# Changing a minibinder for a transglycosylase SLT domain protein

The target is a transglycosylase SLT domain-containing protein from Rhodospirillaceae bacterium TMED167.

Target sequence: MAPDARQLRELVIKPALSEIELWSPAAEELVLGTAIIESRLSFIKQLGRGPALGLWQIEPDTHRDVYQNFLEYREGLYDQVMSLSAPGQTFEENLTSNMQYGAAICRLC

Starting binder: DDDEEDKRFVRRMKRFFKRVFRLLKEEGDKFGLKLLVRLMKRLAESFGVDEDDLIEFFDDEEKETYRKVANQ

Predicted complex (target, then binder):
Amino acid sequence: MAPDARQLRELVIKPALSEIELWSPAAEELVLGTAIIESRLSFIKQLGRGPALGLWQIEPDTHRDVYQNFLEYREGLYDQVMSLSAPGQTFEENLTSNMQYGAAICRLC
Amino acid sequence: DDDEEDKRFVRRMKRFFKRVFRLLKEEGDKFGLKLLVRLMKRLAESFGVDEDDLIEFFDDEEKETYRKVANQ
């Protein structure tokens, strides 16, 4: 179930994008819109059980590519993204249940 | 019914895409533009609509930028 869009914007998206210093009005709208489209697509299409995780439906391969092809080369941003992750949880657990982490990764896809 | 709801959703998303695309261009956010174009492609594929239909309300400069990003 998608949370209230207002709560998602204020409690998840804005704080996450601010932490990684990539917030802007357009980025906030884009990340919110992505969650709406991905969740509504899941409802409407009754998609099968693909590997996509969380409100932003991020696949583990996509997540790995973000690190291997981008975050590895940007130590400051890497640290900011990692600061949103939950210690003791895997990347897949973070993508699934840690909405601020998911929003940050969505912004970087 | 579901088909009419889908059409209304897609139409609403066309307006959303135009608004956000323009803002991202104005902000110079190249990563955001790539993400938006990817999202538009996923919506087009999922709903069986043509990408050209999704950008029909973009001006000529926006369409040129969209196609440049989409073909990278």

All structures and binding effects here are computed rather than measured, and the predictions could be mistaken.

## Variant 1

Is L39->Y/R42->Q predicted to strengthen or weaken binding?

Result: To weaken it greatly. In the starting design, L39 on the binder's second helix rests against target T34 and I37, while binder R42 forms a salt bridge with target E38. The variant has no reliable placement on the target. Tyrosine may be too bulky, and neutral glutamine cannot form a salt bridge, but their effects cannot be separated.

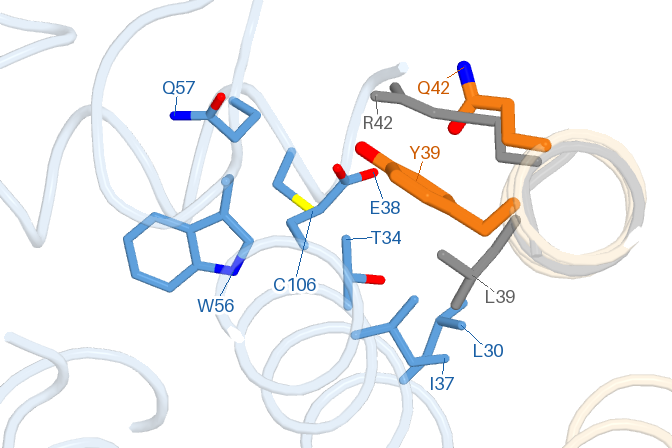
L39->Y/R42->Q laid onto the earlier pose near target T34, I37 and E38, with old side chains gray, new ones orange and target residues blue. Here and below, any dashes link polar atoms that lie close in one sampled model; the text follows the consensus of the predictions, so the two can differ.

## Variant 2

Is the L43->M/F47->Y version a better predicted binder than the starting design?

Result: Yes, it is. Both positions lie on the second helix, and methionine keeps leucine's contact with target I37. Tyrosine trades phenylalanine's packing against target L41 and I44 for hydrogen bonds to target R40 and the I37 backbone. These may outweigh the packing lost, which includes binder F9 on target I37 and binder S46 on target L41, though neither change is tested alone. Both enter the current lead.

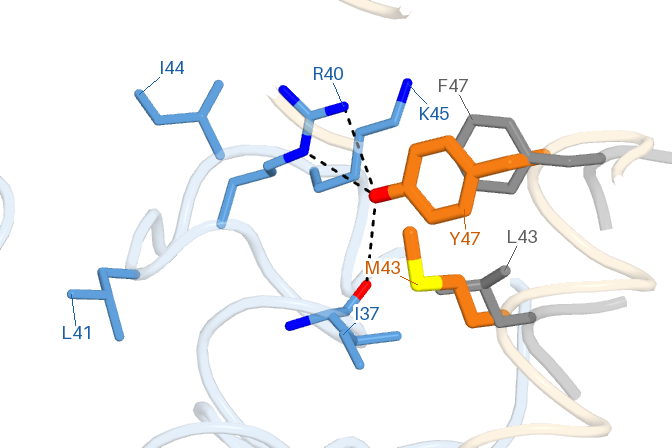
L43->M/F47->Y beside target I37, R40, L41 and I44.

## Variant 3

After F16->T, is the binder expected to attach better?

Result: No, far less well. F16, on the binder's first helix, lies against target E29 and G33, and with threonine no dependable pose emerges. Glycine has no side chain, so it probably leaves a flat patch that a ring can cover and short threonine cannot.

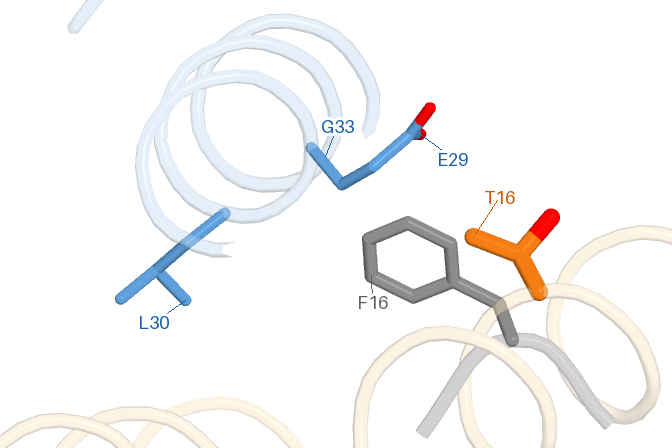
F16->T beside target E29, L30 and G33.

## Variant 4

Does the model have the binder binding better with F16->V/L24->I?

Result: No, much worse. These first-helix changes replace the ring over target E29 and G33 and reshape the leucine touching target A26. The binder's position becomes uncertain. Valine is shaped like threonine, so losing the ring could be enough, although isoleucine may contribute.

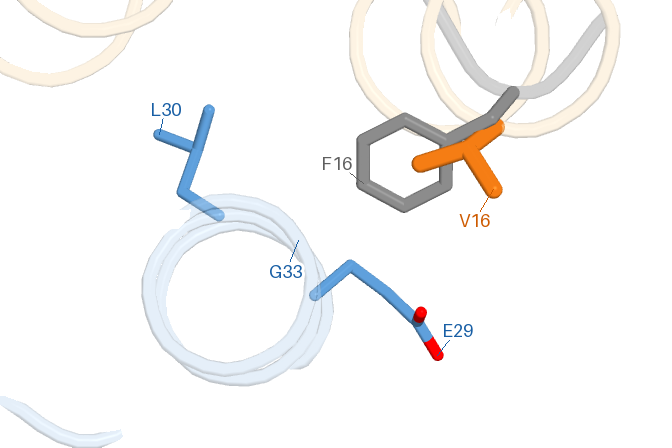
F16->V beside target E29, L30 and G33.

## Variant 5

How does F16->Y affect the computed favourability of binding?

Result: It is essentially unaffected. Tyrosine preserves the ring's contacts with target E29 and G33 and adds a hydrogen bond to the E29 backbone. Binder V20 loses its contact with that glutamate, perhaps offsetting the gain. The current lead keeps F16.

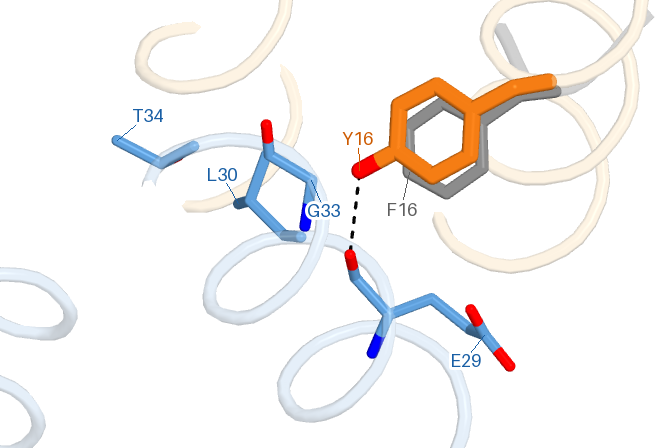
F16->Y beside target E29, L30, G33 and T34.

## Variant 6

Should we expect F31->K/L39->S to strengthen or weaken binding?

Result: The prediction is a severe weakening. On the current lead's second helix, F31 nestles against target L108 and C109, and L39 against target T34 and I37. The variant finds no convincing pose, plausibly because two hydrophobic contacts give way to a charged side chain and a small polar one.

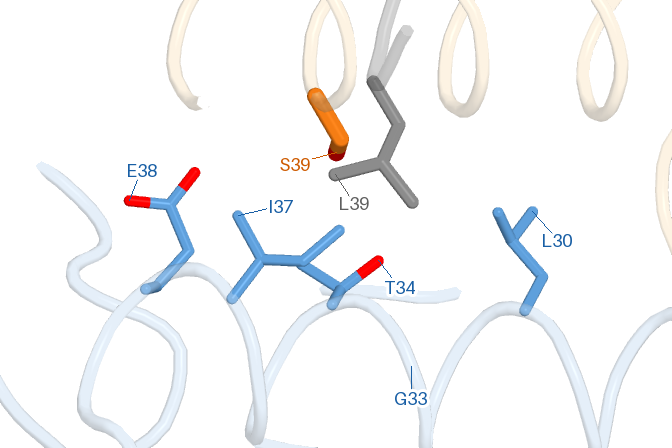
L39->S beside target T34, I37 and E38.

## Variant 7

Does F16->L/V20->L make a better predicted binder than the current lead?

Result: No, a far poorer one. Binder F16 and V20, a helical turn apart, both touch target E29, and the double leucine variant cannot be placed with confidence. Hydrophobicity alone may not replace a flat ring at binder position 16, or the larger residue at 20 may crowd the interface.

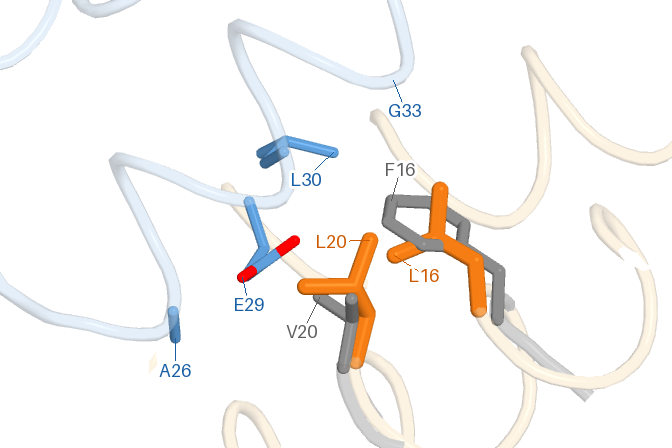
F16->L/V20->L beside target A26, E29, L30 and G33.

## Variant 8

Is attachment predicted to improve after F16->Y/M43->L?

Result: Yes, it improves. Tyrosine again covers target E29 and G33 and bonds to the E29 backbone. The restored leucine touches target I37, as methionine did, and binder V20 gains a contact with target L30.

This design differs from variant 5 only at binder position 43, suggesting that leucine fits better there, at least alongside Y16. The current lead now differs from the start by F16->Y/F47->Y.

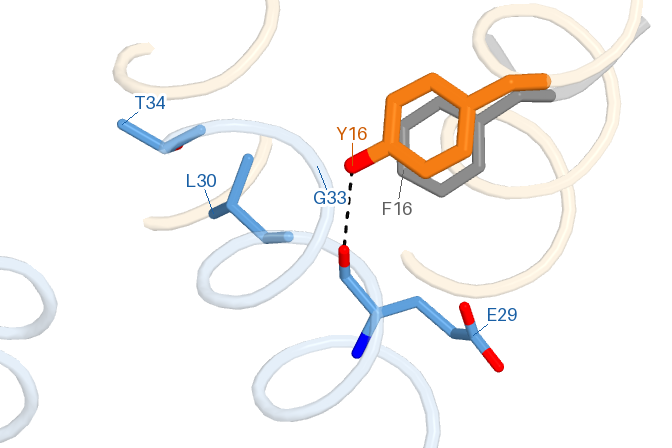
F16->Y beside target E29, L30, G33 and T34.

## Variant 9

Is the binder computed to bind better with L43->V?

Result: No, much worse. Valine still touches target I37, so the contacts do not explain the drop. It is shorter than leucine or methionine and less comfortable in a helix, either of which could matter.

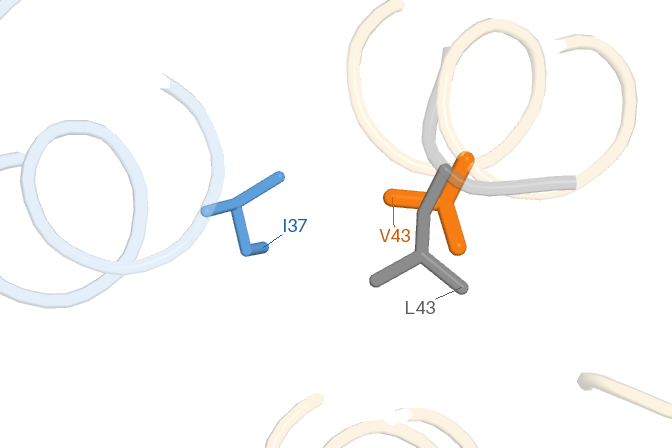
L43->V beside target I37.

## Variant 10

What does L39->Q/R42->K do to the predicted favourability of binding?

Result: It goes down sharply. Lysine retains arginine's packing and salt bridge with target E38. Glutamine still reaches target T34 but loses I37, and binder L35 loses touch with target C109. The likelier cause is a polar amide where leucine met a hydrophobic surface.

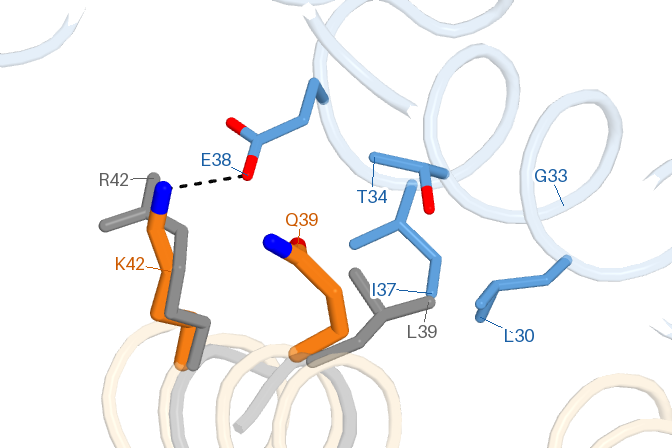
L39->Q/R42->K beside target T34, I37 and E38.

## Variant 11

Is L35->Q predicted to strengthen or weaken binding?

Result: To strengthen it. Binder L35, on the second helix, leans on target L30 and C109. Glutamine keeps the L30 contact and adds hydrogen bonds to the backbone of target C106, R107 and C109, plus one to the R107 side chain.

Why might an amide suit this spot? The target helix ends here, and helix ends tend to expose backbone groups that leucine cannot hydrogen bond with. Q35 joins the current lead.

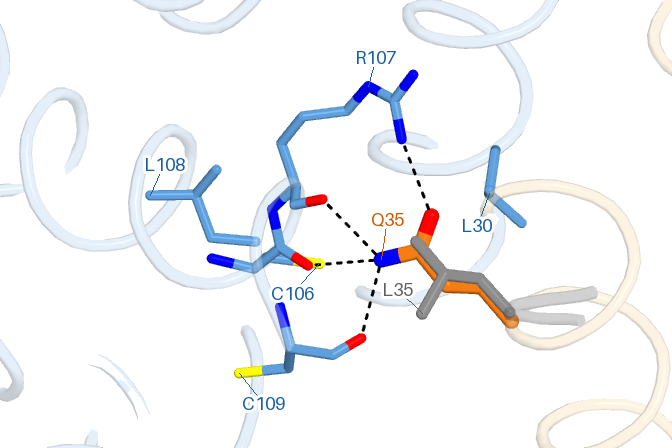
L35->Q beside target L30, C106, R107 and C109.

## Variant 12

Is the D29->N/L39->S version expected to outdo the current lead?

Result: No, it is a much poorer binder in the model. D29, in the loop between the binder's helices, forms a salt bridge with target R107. Asparagine removes that charge, while serine removes the leucine against target T34 and I37. No trustworthy pose remains, and either loss could be responsible.

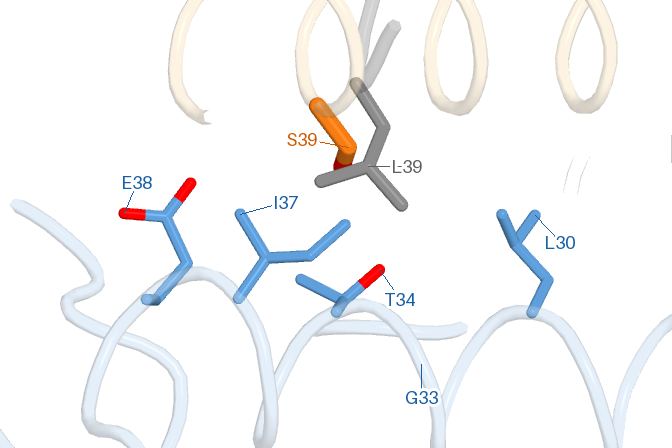
L39->S beside target L30, T34 and I37.

## Variant 13

After F31->K/Q35->P, does the modelled binder attach better?

Result: No, less well. Lysine finds no lasting contact where phenylalanine met target L108 and C109. Proline gives up glutamine's hydrogen bonds, only grazes target L30 and C109, and may distort the second helix. The salt bridge from binder D29 to target R107 also goes, though binder L23 gains a contact with target P25.

A pose survives here with K31, which hints that L39->S contributed to the larger loss in variant 6.

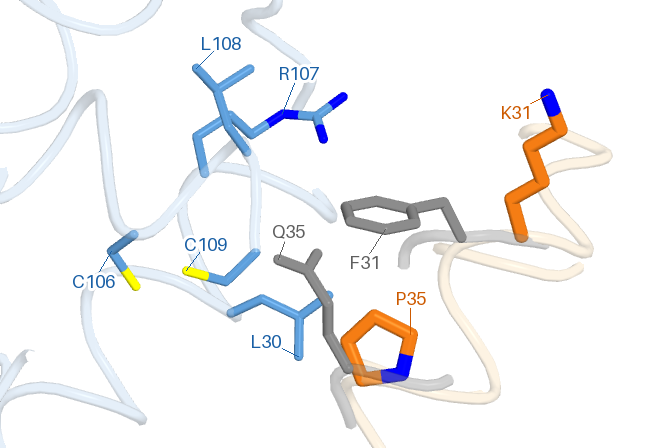
F31->K/Q35->P beside target L30, R107, L108 and C109.

## Variant 14

Is binding predicted to be better with G32->W/R38->Y?

Result: No, far worse. On the second helix, G32 only brushes target L30 and R107, whereas tryptophan presses against both and against target A26 and A27. Tyrosine loses arginine's hydrogen bond to the target C109 backbone and makes no stable contact instead.

Binder M13 and L39 gain contacts, but binder Y16, V20 and L23 each lose one, and binder R19 approaches the like-charged target R9. Tryptophan may be wedging the first helix out of position, though the lost arginine could also matter.

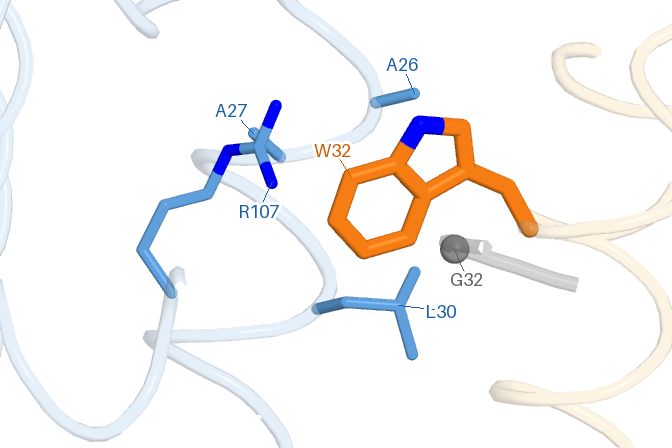
G32->W beside target A26, A27, L30 and R107.

## Variant 15

How does the computed favourability of binding respond to K30->T/R42->K?

Result: It hardly moves. Binder position 30, at the start of the second helix, has no persistent target contact with either residue. Lysine at 42 preserves the packing and salt bridge with target E38, which supports blaming L39->Q in variant 10. Neither change is carried forward.

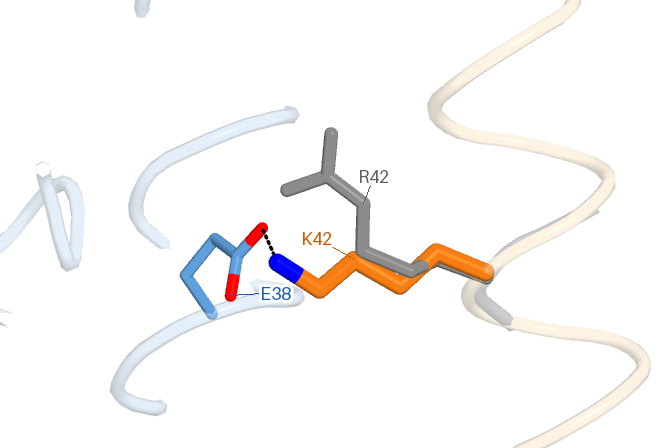
R42->K beside target E38.

## Variant 16

Would F9->N/F31->L strengthen or weaken predicted binding?

Result: It would weaken it substantially. On the first helix, asparagine loses phenylalanine's contact with target I36. Leucine at binder position 31 keeps target L108 but no longer reaches C109. Binder Q35 and Y47 lose their hydrogen bonds to the side chains of target R107 and R40, respectively, and binder L43 leaves target I37. The two rings may help seat the whole binder, but their shares are unknown.

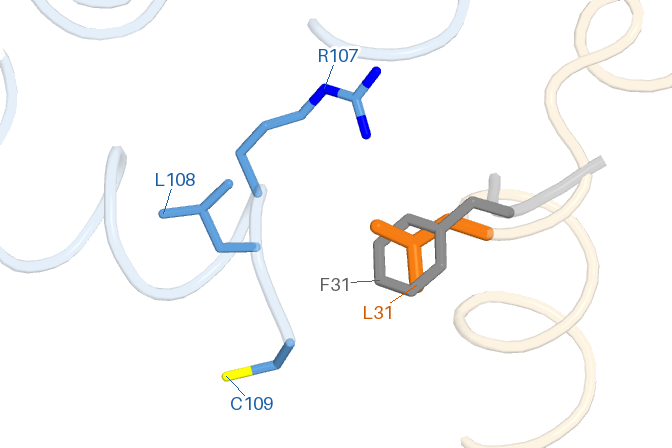
F31->L beside target R107, L108 and C109.

## Variant 17

Is the L24->I/E27->Q version a better predicted binder than the current lead?

Result: No, a poorer one. Near the end of the first helix, isoleucine shifts the contact at position 24 from target A26 to L30. Binder E27 hydrogen bonds to target S24 and the A26 backbone and also rests on A26, whereas glutamine keeps only the S24 bond. Binder D29 and Q35 lose their links to the target R107 side chain, so the disturbance seems to spread.

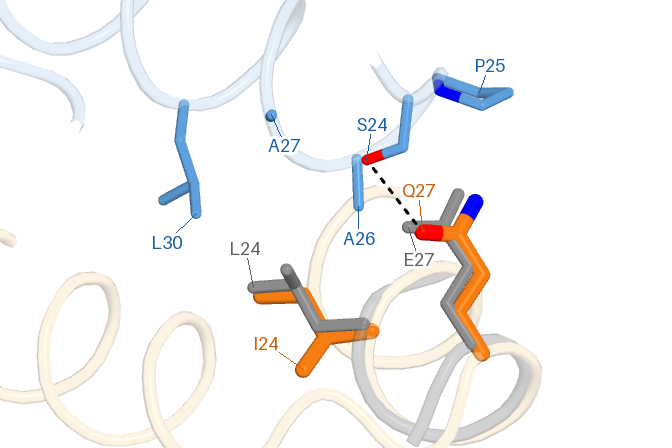
L24->I/E27->Q beside target S24, A26 and L30.

## Variant 18

Is the binder expected to attach better after E27->T?

Result: No, far less well. Threonine keeps none of glutamate's contacts with target S24 and A26, and binder Q35 again loses its bond to the target R107 side chain. This single change suggests that the site needs a long hydrogen-bond acceptor, a role glutamine partly filled.

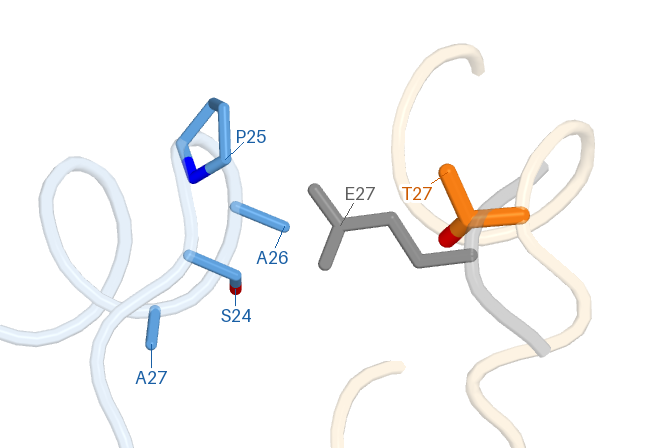
E27->T beside target S24, P25, A26 and A27.

## Variant 19

Does the model show better binding with Y16->Q?

Result: No, worse. Glutamine hydrogen bonds to target E29 but gives up tyrosine's backbone bond and its packing on target E29 and G33. Binder R19 gains a contact with E29, apparently not enough to replace the ring.

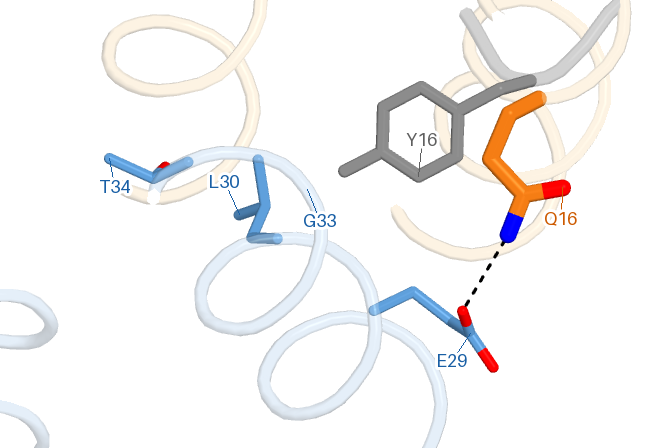
Y16->Q beside target E29, L30, G33 and T34.

## The final design and what the target wants

The best design is variant 11, which carries F16->Y/L35->Q/F47->Y. It has a confidently modelled interface and is predicted to bind far better than the start.

Final binder: DDDEEDKRFVRRMKRYFKRVFRLLKEEGDKFGLKQLVRLMKRLAESYGVDEDDLIEFFDDEEKETYRKVANQ

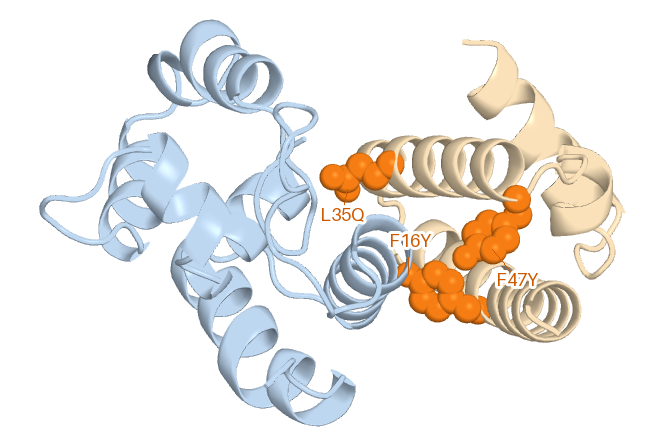
The final complex, with the target pale blue, the binder pale orange and the side chains that differ from the start as orange spheres.

The predictions favor a hydrophobic centre. The binder needs an aromatic ring at 16 over target E29 and G33, and does best with leucines at 39 and 43, which join its M13 and F17 around target I37. Binder F9 against target I36 and F31 against target L108 and C109 also look worth keeping, although they, like L39, were changed only in pairs.

Around that centre, the predictions favor side chains that reach the target's backbone or charged groups. Binder E27 bonds to target S24 and A26, binder Q35 to the helix end around target R107, and binder Y47 to target R40. Binder R42 pairs with target E38, where lysine also appears to serve. With less certainty, binder D29 should keep its charge facing target R107, and binder R38 its bond to target C109.

The predictions argue against non-aromatic residues at binder position 16, threonine at 27 and valine at 43. Paired changes also caution against polar or bulkier residues at 39, tryptophan at 32 and proline at 35. An added hydrogen bond seems most useful where the side chain, like Q35, also keeps some of its packing.